An arginine on a beta strand, with several valines nearby, was the most distinctive residue of this site, since it offered both a positive charge and a long stem to pack against. The target was a DUF2158 domain-containing protein from Bacteroidota, possibly just one domain of it, and the binder was a 121-residue nanobody.

Target sequence: MAKYTIRDFAKGDQVYHLSNSKLKMVVVEVLTDENEISCRWVDNDGRTQSVRFITEELGKTDDLRPRLKTITKI

Starting nanobody: EVQLVESGGGTVQPGGSLRLSCEVSGTIFNIIAMGWDRQAPGKQRELVATISSEGKANYADSVKGRFAISRDKDKNTVYLEMNNLKPEDTAVYYCDVFWSSGGGGGPSFSWGQGTQVTVSS

All structures and binding changes here were a computational model's predictions, not observations. Numbering is sequential along each chain, with no antibody scheme. Every replacement was in the binder, and each mutant was compared with the working design, the best so far. The starting nanobody could not be placed reliably on the target.

The binder was first changed by Ser108→Thr and Phe109→Pro, at CDR3 positions with no defined partners yet. What followed was a predicted impairment of binding. The mutant had no reliable pose either, so contacts could not explain the loss.

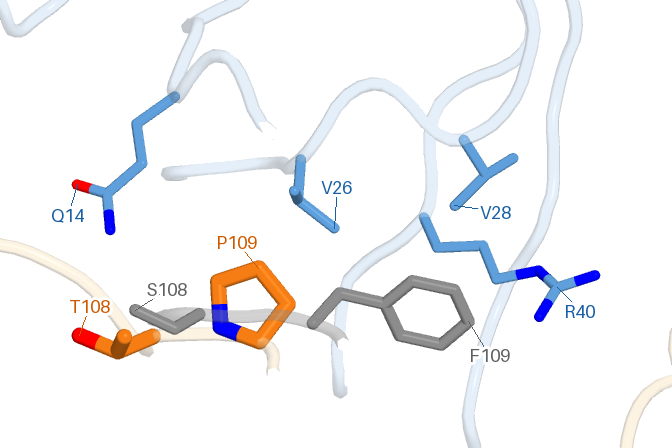
Phe109→Pro and Ser108→Thr near target Gln14, Val26, Val28 and Arg40, with old side chains gray, new ones orange and target residues blue. Throughout, dashed lines are the polar contacts of just the one model drawn; some don't hold up in repeat predictions, and the text doesn't count them.

Thr50→Ser in CDR2 and Phe98→Tyr in CDR3 also altered residues without assignable contacts. Against the working design, predicted binding was a tie. Removing a methyl and adding a hydroxyl left the placement unresolved.

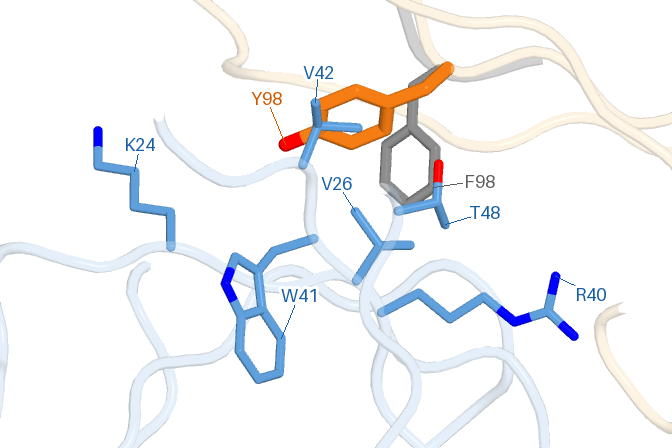
Phe98→Tyr near target Val26, Arg40, Trp41 and Val42.

Asp96→Glu and Ser108→Met lengthened two CDR3 side chains whose partners were unknown. If both were made, binding would probably be about unchanged. Glu96 formed a salt bridge with the target's Arg40 and Met108 grazed its Gln14 and Val26, but neither replacement was kept.

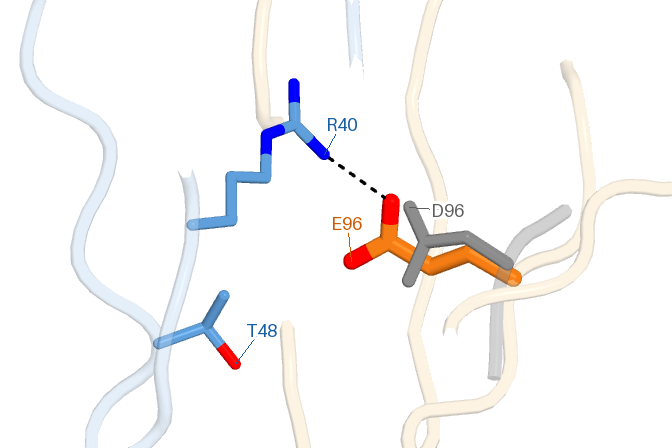
Asp96→Glu beside target Arg40 and Thr48.

Pro107→Asp and Phe109→Leu came next, in the same unplaced loop. On this target, the pair was a probable wash. No trustworthy pose emerged, and the starting sequence remained the working design.

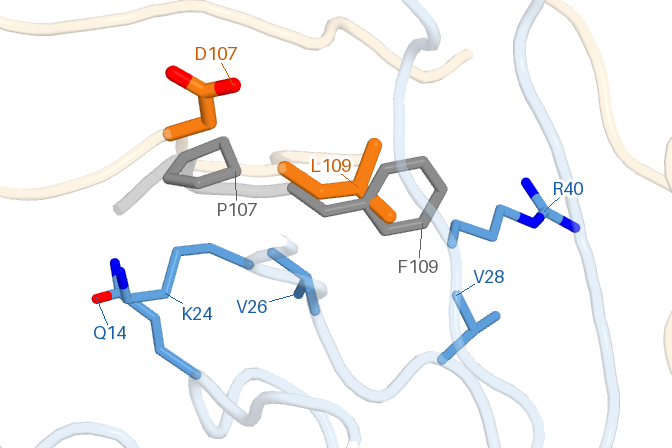
Phe109→Leu and Pro107→Asp near target Gln14, Lys24, Val26 and Arg40.

Asn58→Gln in CDR2 was then combined with Phe109→Leu, neither old residue having defined contacts. The predicted verdict was improved binding, and both were carried forward. Gln58 hydrogen-bonded to the backbone of target Thr48, while Leu109 lay against target Val26 and Arg40. The longer amide may have reached the strand more easily, and leucine suits a valine surface, but neither replacement was tested alone.

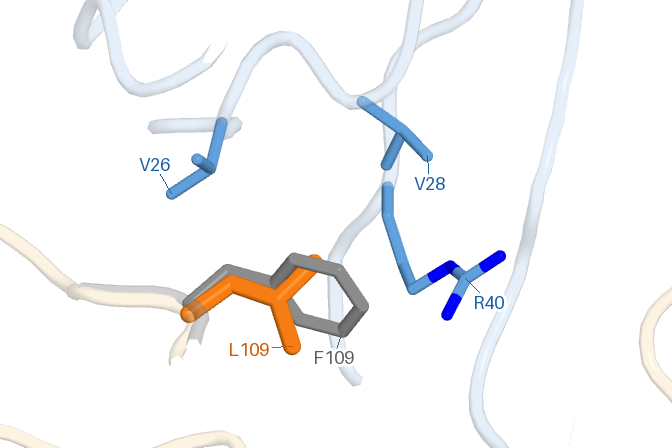
Phe109→Leu beside target Val26, Val28 and Arg40.

The binder was changed by Ser52→Leu and Leu109→Gln. Ser52, in CDR2, had rested against target Gly46, and Leu109 against Val26 and Arg40. A large impairment of predicted binding followed, and the pose became unreliable. Leucine may have been too bulky beside the glycine, or glutamine too polar for the valine, or both.

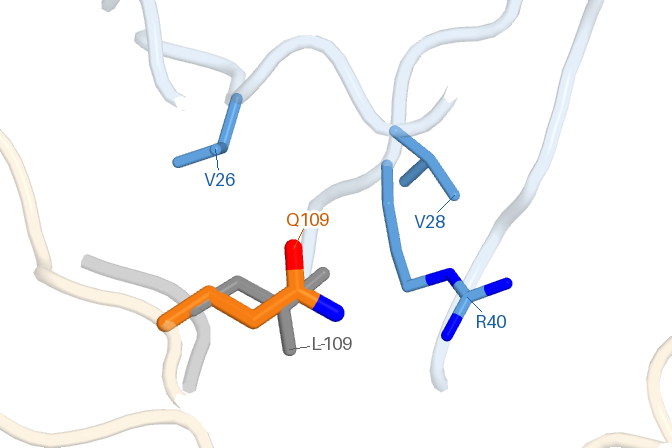
Leu109→Gln overlaid on the earlier pose, with target Val26, Val28 and Arg40.

Gln58→Leu replaced the amide that bonded to the target's Thr48 backbone. In predicted binding, the advantage went to the working design. The mutant could not be placed with confidence. Leucine's side chain cannot hydrogen-bond, so this single replacement suggested that the polar link mattered.

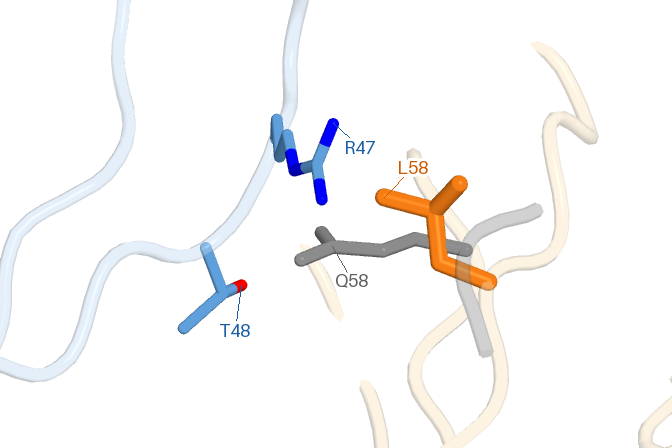
Gln58→Leu near target Arg47 and Thr48.

Asp96→Tyr and Pro107→Ser were tried together. Asp96 had a salt bridge with target Arg40, while Pro107 bonded through its backbone to Gln14 and sat against Lys24 and Val26. With both made, binding would probably be much the same. Tyr96 only brushed the target's Arg40 and Thr48, Ser107 only brushed Gln14 and Val26, and binder Phe98 lost touch with Val26. The contacts did not explain why these losses cost so little, and the pair was not kept.

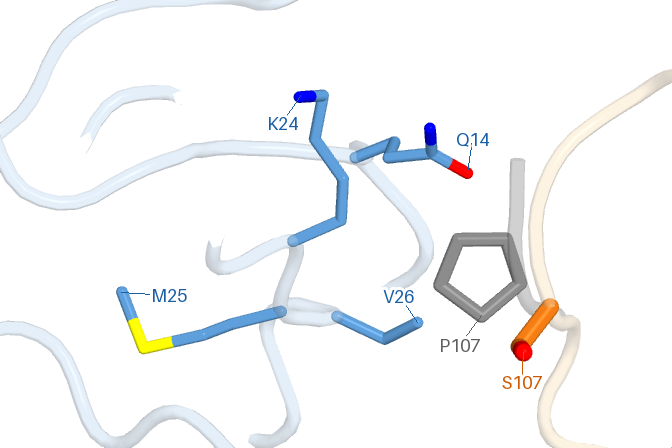
Pro107→Ser beside target Gln14, Lys24, Met25 and Val26.

Phe98→Asp replaced a ring that lay across the target's Val26, Arg40, Trp41 and Val42. On this target, that meant a probable severe impairment, with no dependable pose left. Even with an arginine nearby, a short carboxylate was presumably a poor match for this largely nonpolar patch, because burying a charge means stripping away its water.

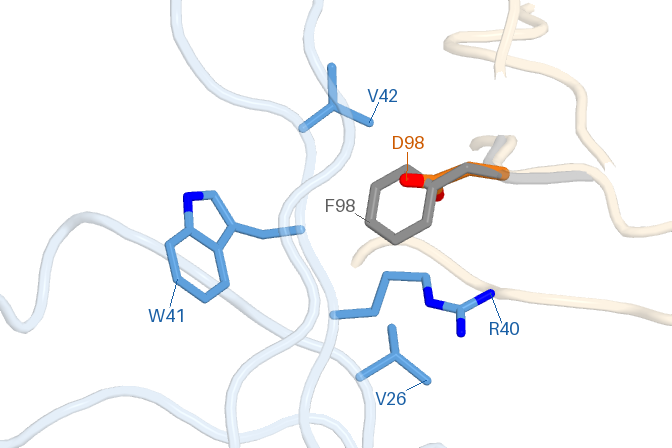
Phe98→Asp overlaid on the earlier pose, with target Val26, Arg40, Trp41 and Val42.

Ala33→Gly and Thr50→Val altered two neighbors of target Thr48. Ala33, in CDR1, lightly touched it and Val42, and Thr50 packed against it. The computed verdict was reduced binding, and the placement became uncertain. Glycine could have loosened CDR1, and valine kept threonine's shape without its hydroxyl, but the two effects could not be separated.

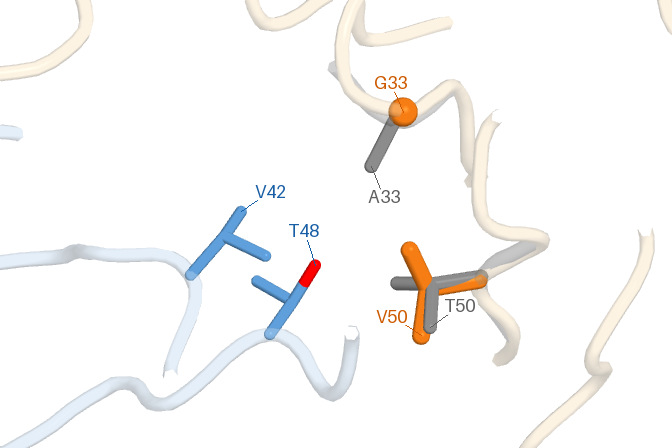
Thr50→Val and Ala33→Gly overlaid on the earlier pose, with target Val42 and Thr48.

The binder was changed by Gly104→Tyr, within a glycine run in CDR3, where the old residue had no lasting target contact. What followed was a predicted enhancement, and Tyr104 joined the working design. Its ring lay against target Thr61 and Arg65, and its backbone bonded to Lys24. The binder's Gly105 backbone also gained a hydrogen bond to target Thr61, and Ser108 gained one to Gln14. The ring probably anchored a floppy loop and helped its neighbors settle.

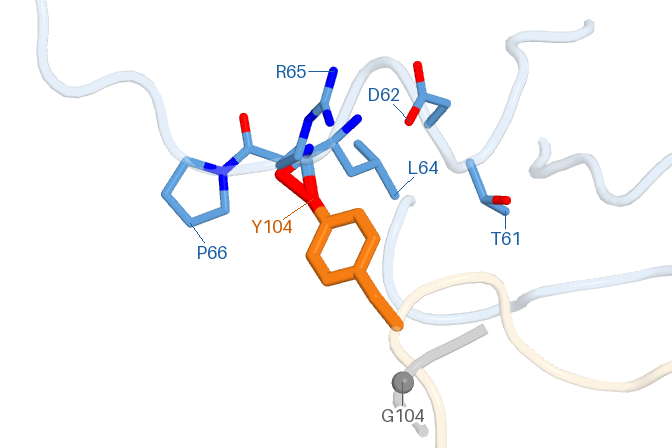
Gly104→Tyr with the old binder overlaid on the new pose, near target Thr61, Asp62 and Arg65.

Ser108→Gln lengthened the side chain that hydrogen-bonded to target Gln14. Predicted binding favored the working design. Gln108 merely skimmed the target's Gln14 and Val26, and the backbone bonds from binder Tyr104 and Gly105 disappeared. The extra length may have nudged the loop out of position.

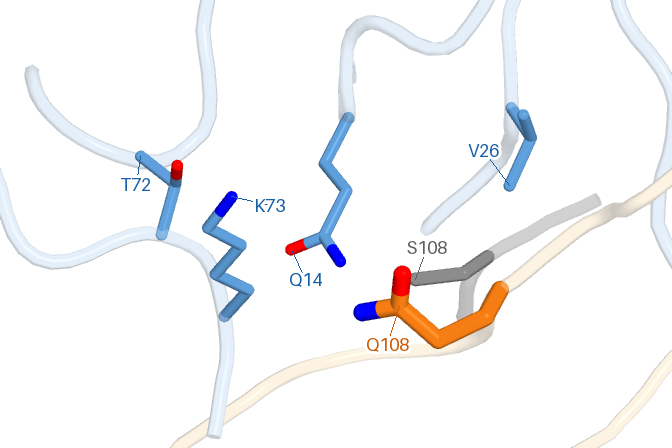
Ser108→Gln near target Gln14, Val26, Thr72 and Lys73.

Lys56→Tyr and Ser108→Asn replaced a CDR2 lysine bonded to the backbone of target Asp45 and the serine bonded to Gln14. If both were made, binding would probably be unaffected. Tyr56 packed against and hydrogen-bonded to target Arg47, Asn108 preserved the Gln14 bond, and binder Pro107 picked up target Met25. This looked like an even trade, with asparagine apparently short enough to stand in for serine. The working design stayed as it was.

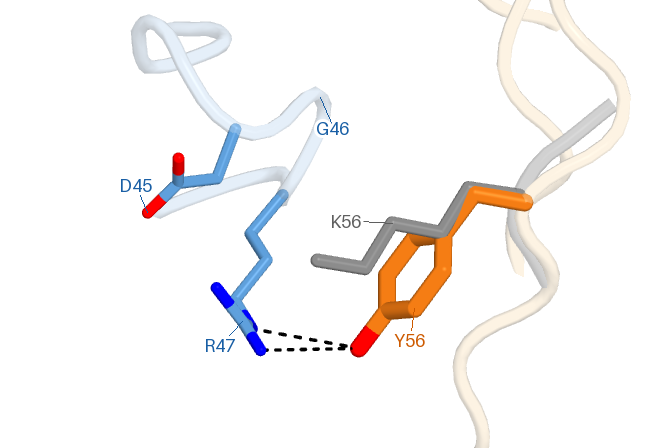
Lys56→Tyr near target Asp45, Gly46 and Arg47.

Asp96→Glu and Phe98→Arg altered the salt bridge to target Arg40 and the ring covering Val26, Arg40, Trp41 and Val42. On this target, the pair was a probable heavy loss, and no reliable pose remained. Arg98 was the likelier cause, since it would put a positive charge on nonpolar surface beside another arginine. Glu96 had appeared earlier in a neutral mutant, though in a different background.

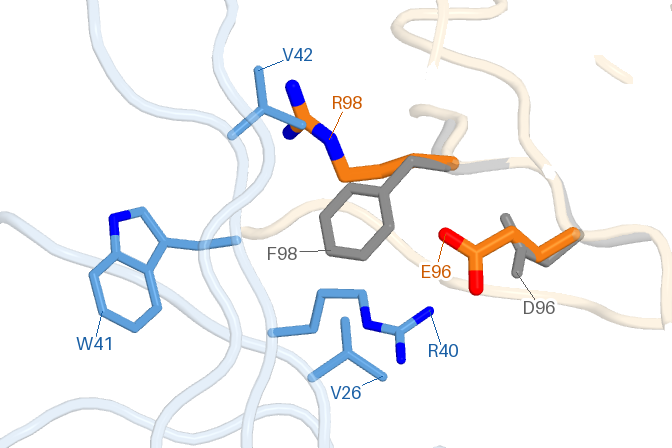
Phe98→Arg and Asp96→Glu overlaid on the earlier pose, with target Val26, Arg40, Trp41 and Val42.

Ala33→Gly was paired with Thr50→Gln, changing the alanine that grazed target Val42 and Thr48 and the threonine resting on Thr48. The predicted verdict was greatly reduced binding, without a credible pose. Glutamine may have been too long for the space, although the glycine, present in both losing mutants at these positions, could have shared the blame.

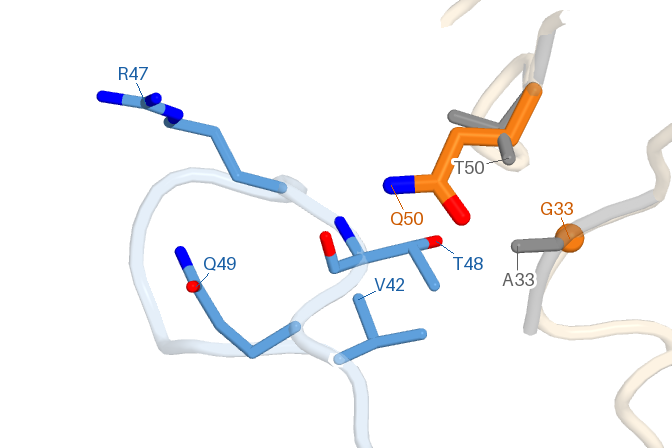
Thr50→Gln and Ala33→Gly overlaid on the earlier pose, with target Val42, Arg47, Thr48 and Gln49.

The binder was changed by Tyr104→Ser, at the residue that packed against target Thr61 and Arg65 and bonded through its backbone to Lys24. Predicted binding was impaired. Ser104 held no persistent contact, and the hydrogen bonds from binder Gly105 and Ser108 vanished. Serine thus behaved like the original glycine, suggesting that the large ring steadied the loop where a hydroxyl alone could not.

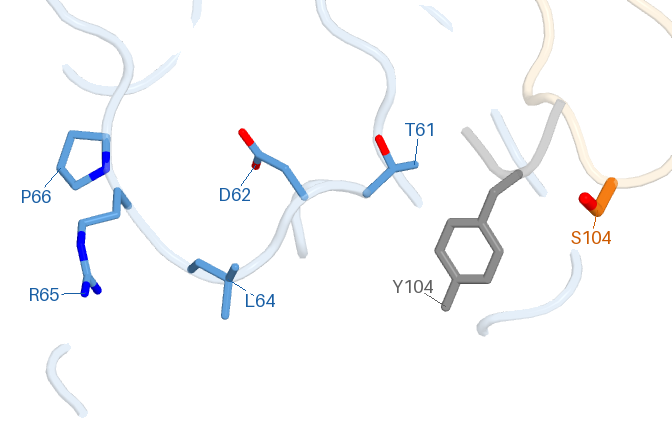
Tyr104→Ser near target Thr61, Asp62 and Arg65.

Pro107→Val and Leu109→Phe replaced the proline that engaged target Gln14 and Lys24 and the leucine lying on Val26. The predicted advantage lay with the working design, and the mutant's pose was uncertain. Losing proline's rigidity or restoring the bulkier phenylalanine could each have disturbed the fit.

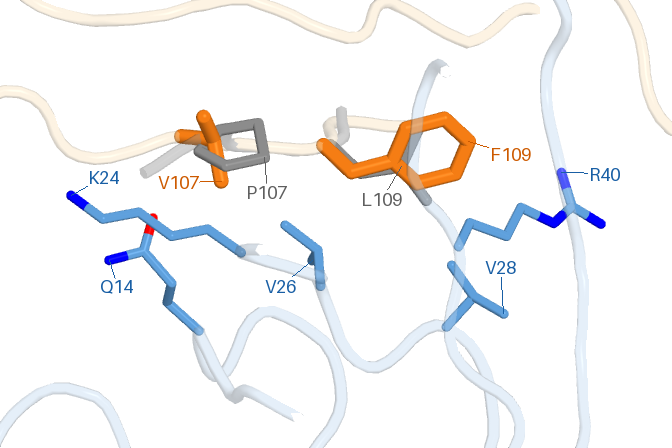
Pro107→Val and Leu109→Phe near target Gln14, Lys24, Val26 and Val28.

Ala33→Ser and Phe98→Ile changed the alanine that lightly touched target Val42 and Thr48 and the ring spanning Val26, Arg40, Trp41 and Val42. If both were made, binding would probably be greatly improved, and both were kept. Ser33 hydrogen-bonded to target Thr48, and Ile98 packed against Val42 alone. Elsewhere, binder Pro107 gained contact with target Met25, Leu109 with Lys11, and framework Trp111 with Gly12. The hydroxyl supplied a bond that alanine could not, and the smaller hydrophobe may have let the surfaces close up, but neither could be credited separately.

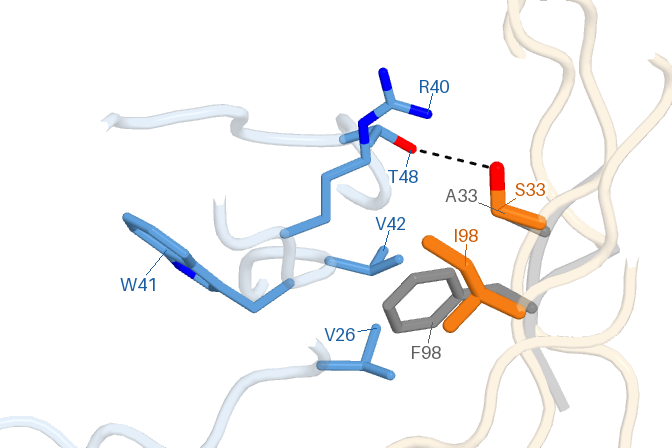
Phe98→Ile and Ala33→Ser near target Val26, Arg40, Val42 and Thr48.

That mutant was the best overall, with a confidently modelled interface and far better predicted binding than the start. It carried Ala33→Ser, Asn58→Gln, Phe98→Ile, Gly104→Tyr and Phe109→Leu.

Final nanobody: EVQLVESGGGTVQPGGSLRLSCEVSGTIFNIISMGWDRQAPGKQRELVATISSEGKAQYADSVKGRFAISRDKDKNTVYLEMNNLKPEDTAVYYCDVIWSSGGYGGPSLSWGQGTQVTVSS

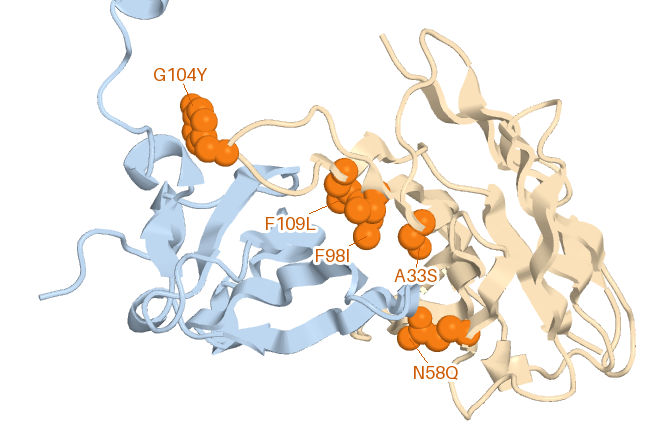
The final complex, with the target pale blue, the binder pale orange and side chains that differ from the start as orange spheres.

For this target, the predictions favored uncharged, hydrophobic cover for the strand valines, with binder Ile98 and Ile32 on Val42 and Leu109 on Val26 and Val28. Target Arg40 paired with the binder's Asp96 and framework Asp37, although a mutant lacking Asp96 fared about as well. Around target Thr48 and Gly46, the favored arrangement was compact polar residues at binder positions 33, 50 and 52, with glutamine at 58 reaching the Thr48 backbone.

In CDR3, the predictions favored tyrosine at 104, which in the final design lay against target Arg65 and hydrogen-bonded to Asp62. The backbone of binder residues 105 to 107 bonded to target Gln14, as did a short polar side chain at 108. The clearest things to avoid were charge at 98, leucine at 58, a small residue at 104 and glutamine at 108. Glycine at 33, valine or glutamine at 50, leucine at 52 and glutamine at 109 also looked unfavorable, but were seen only in paired replacements.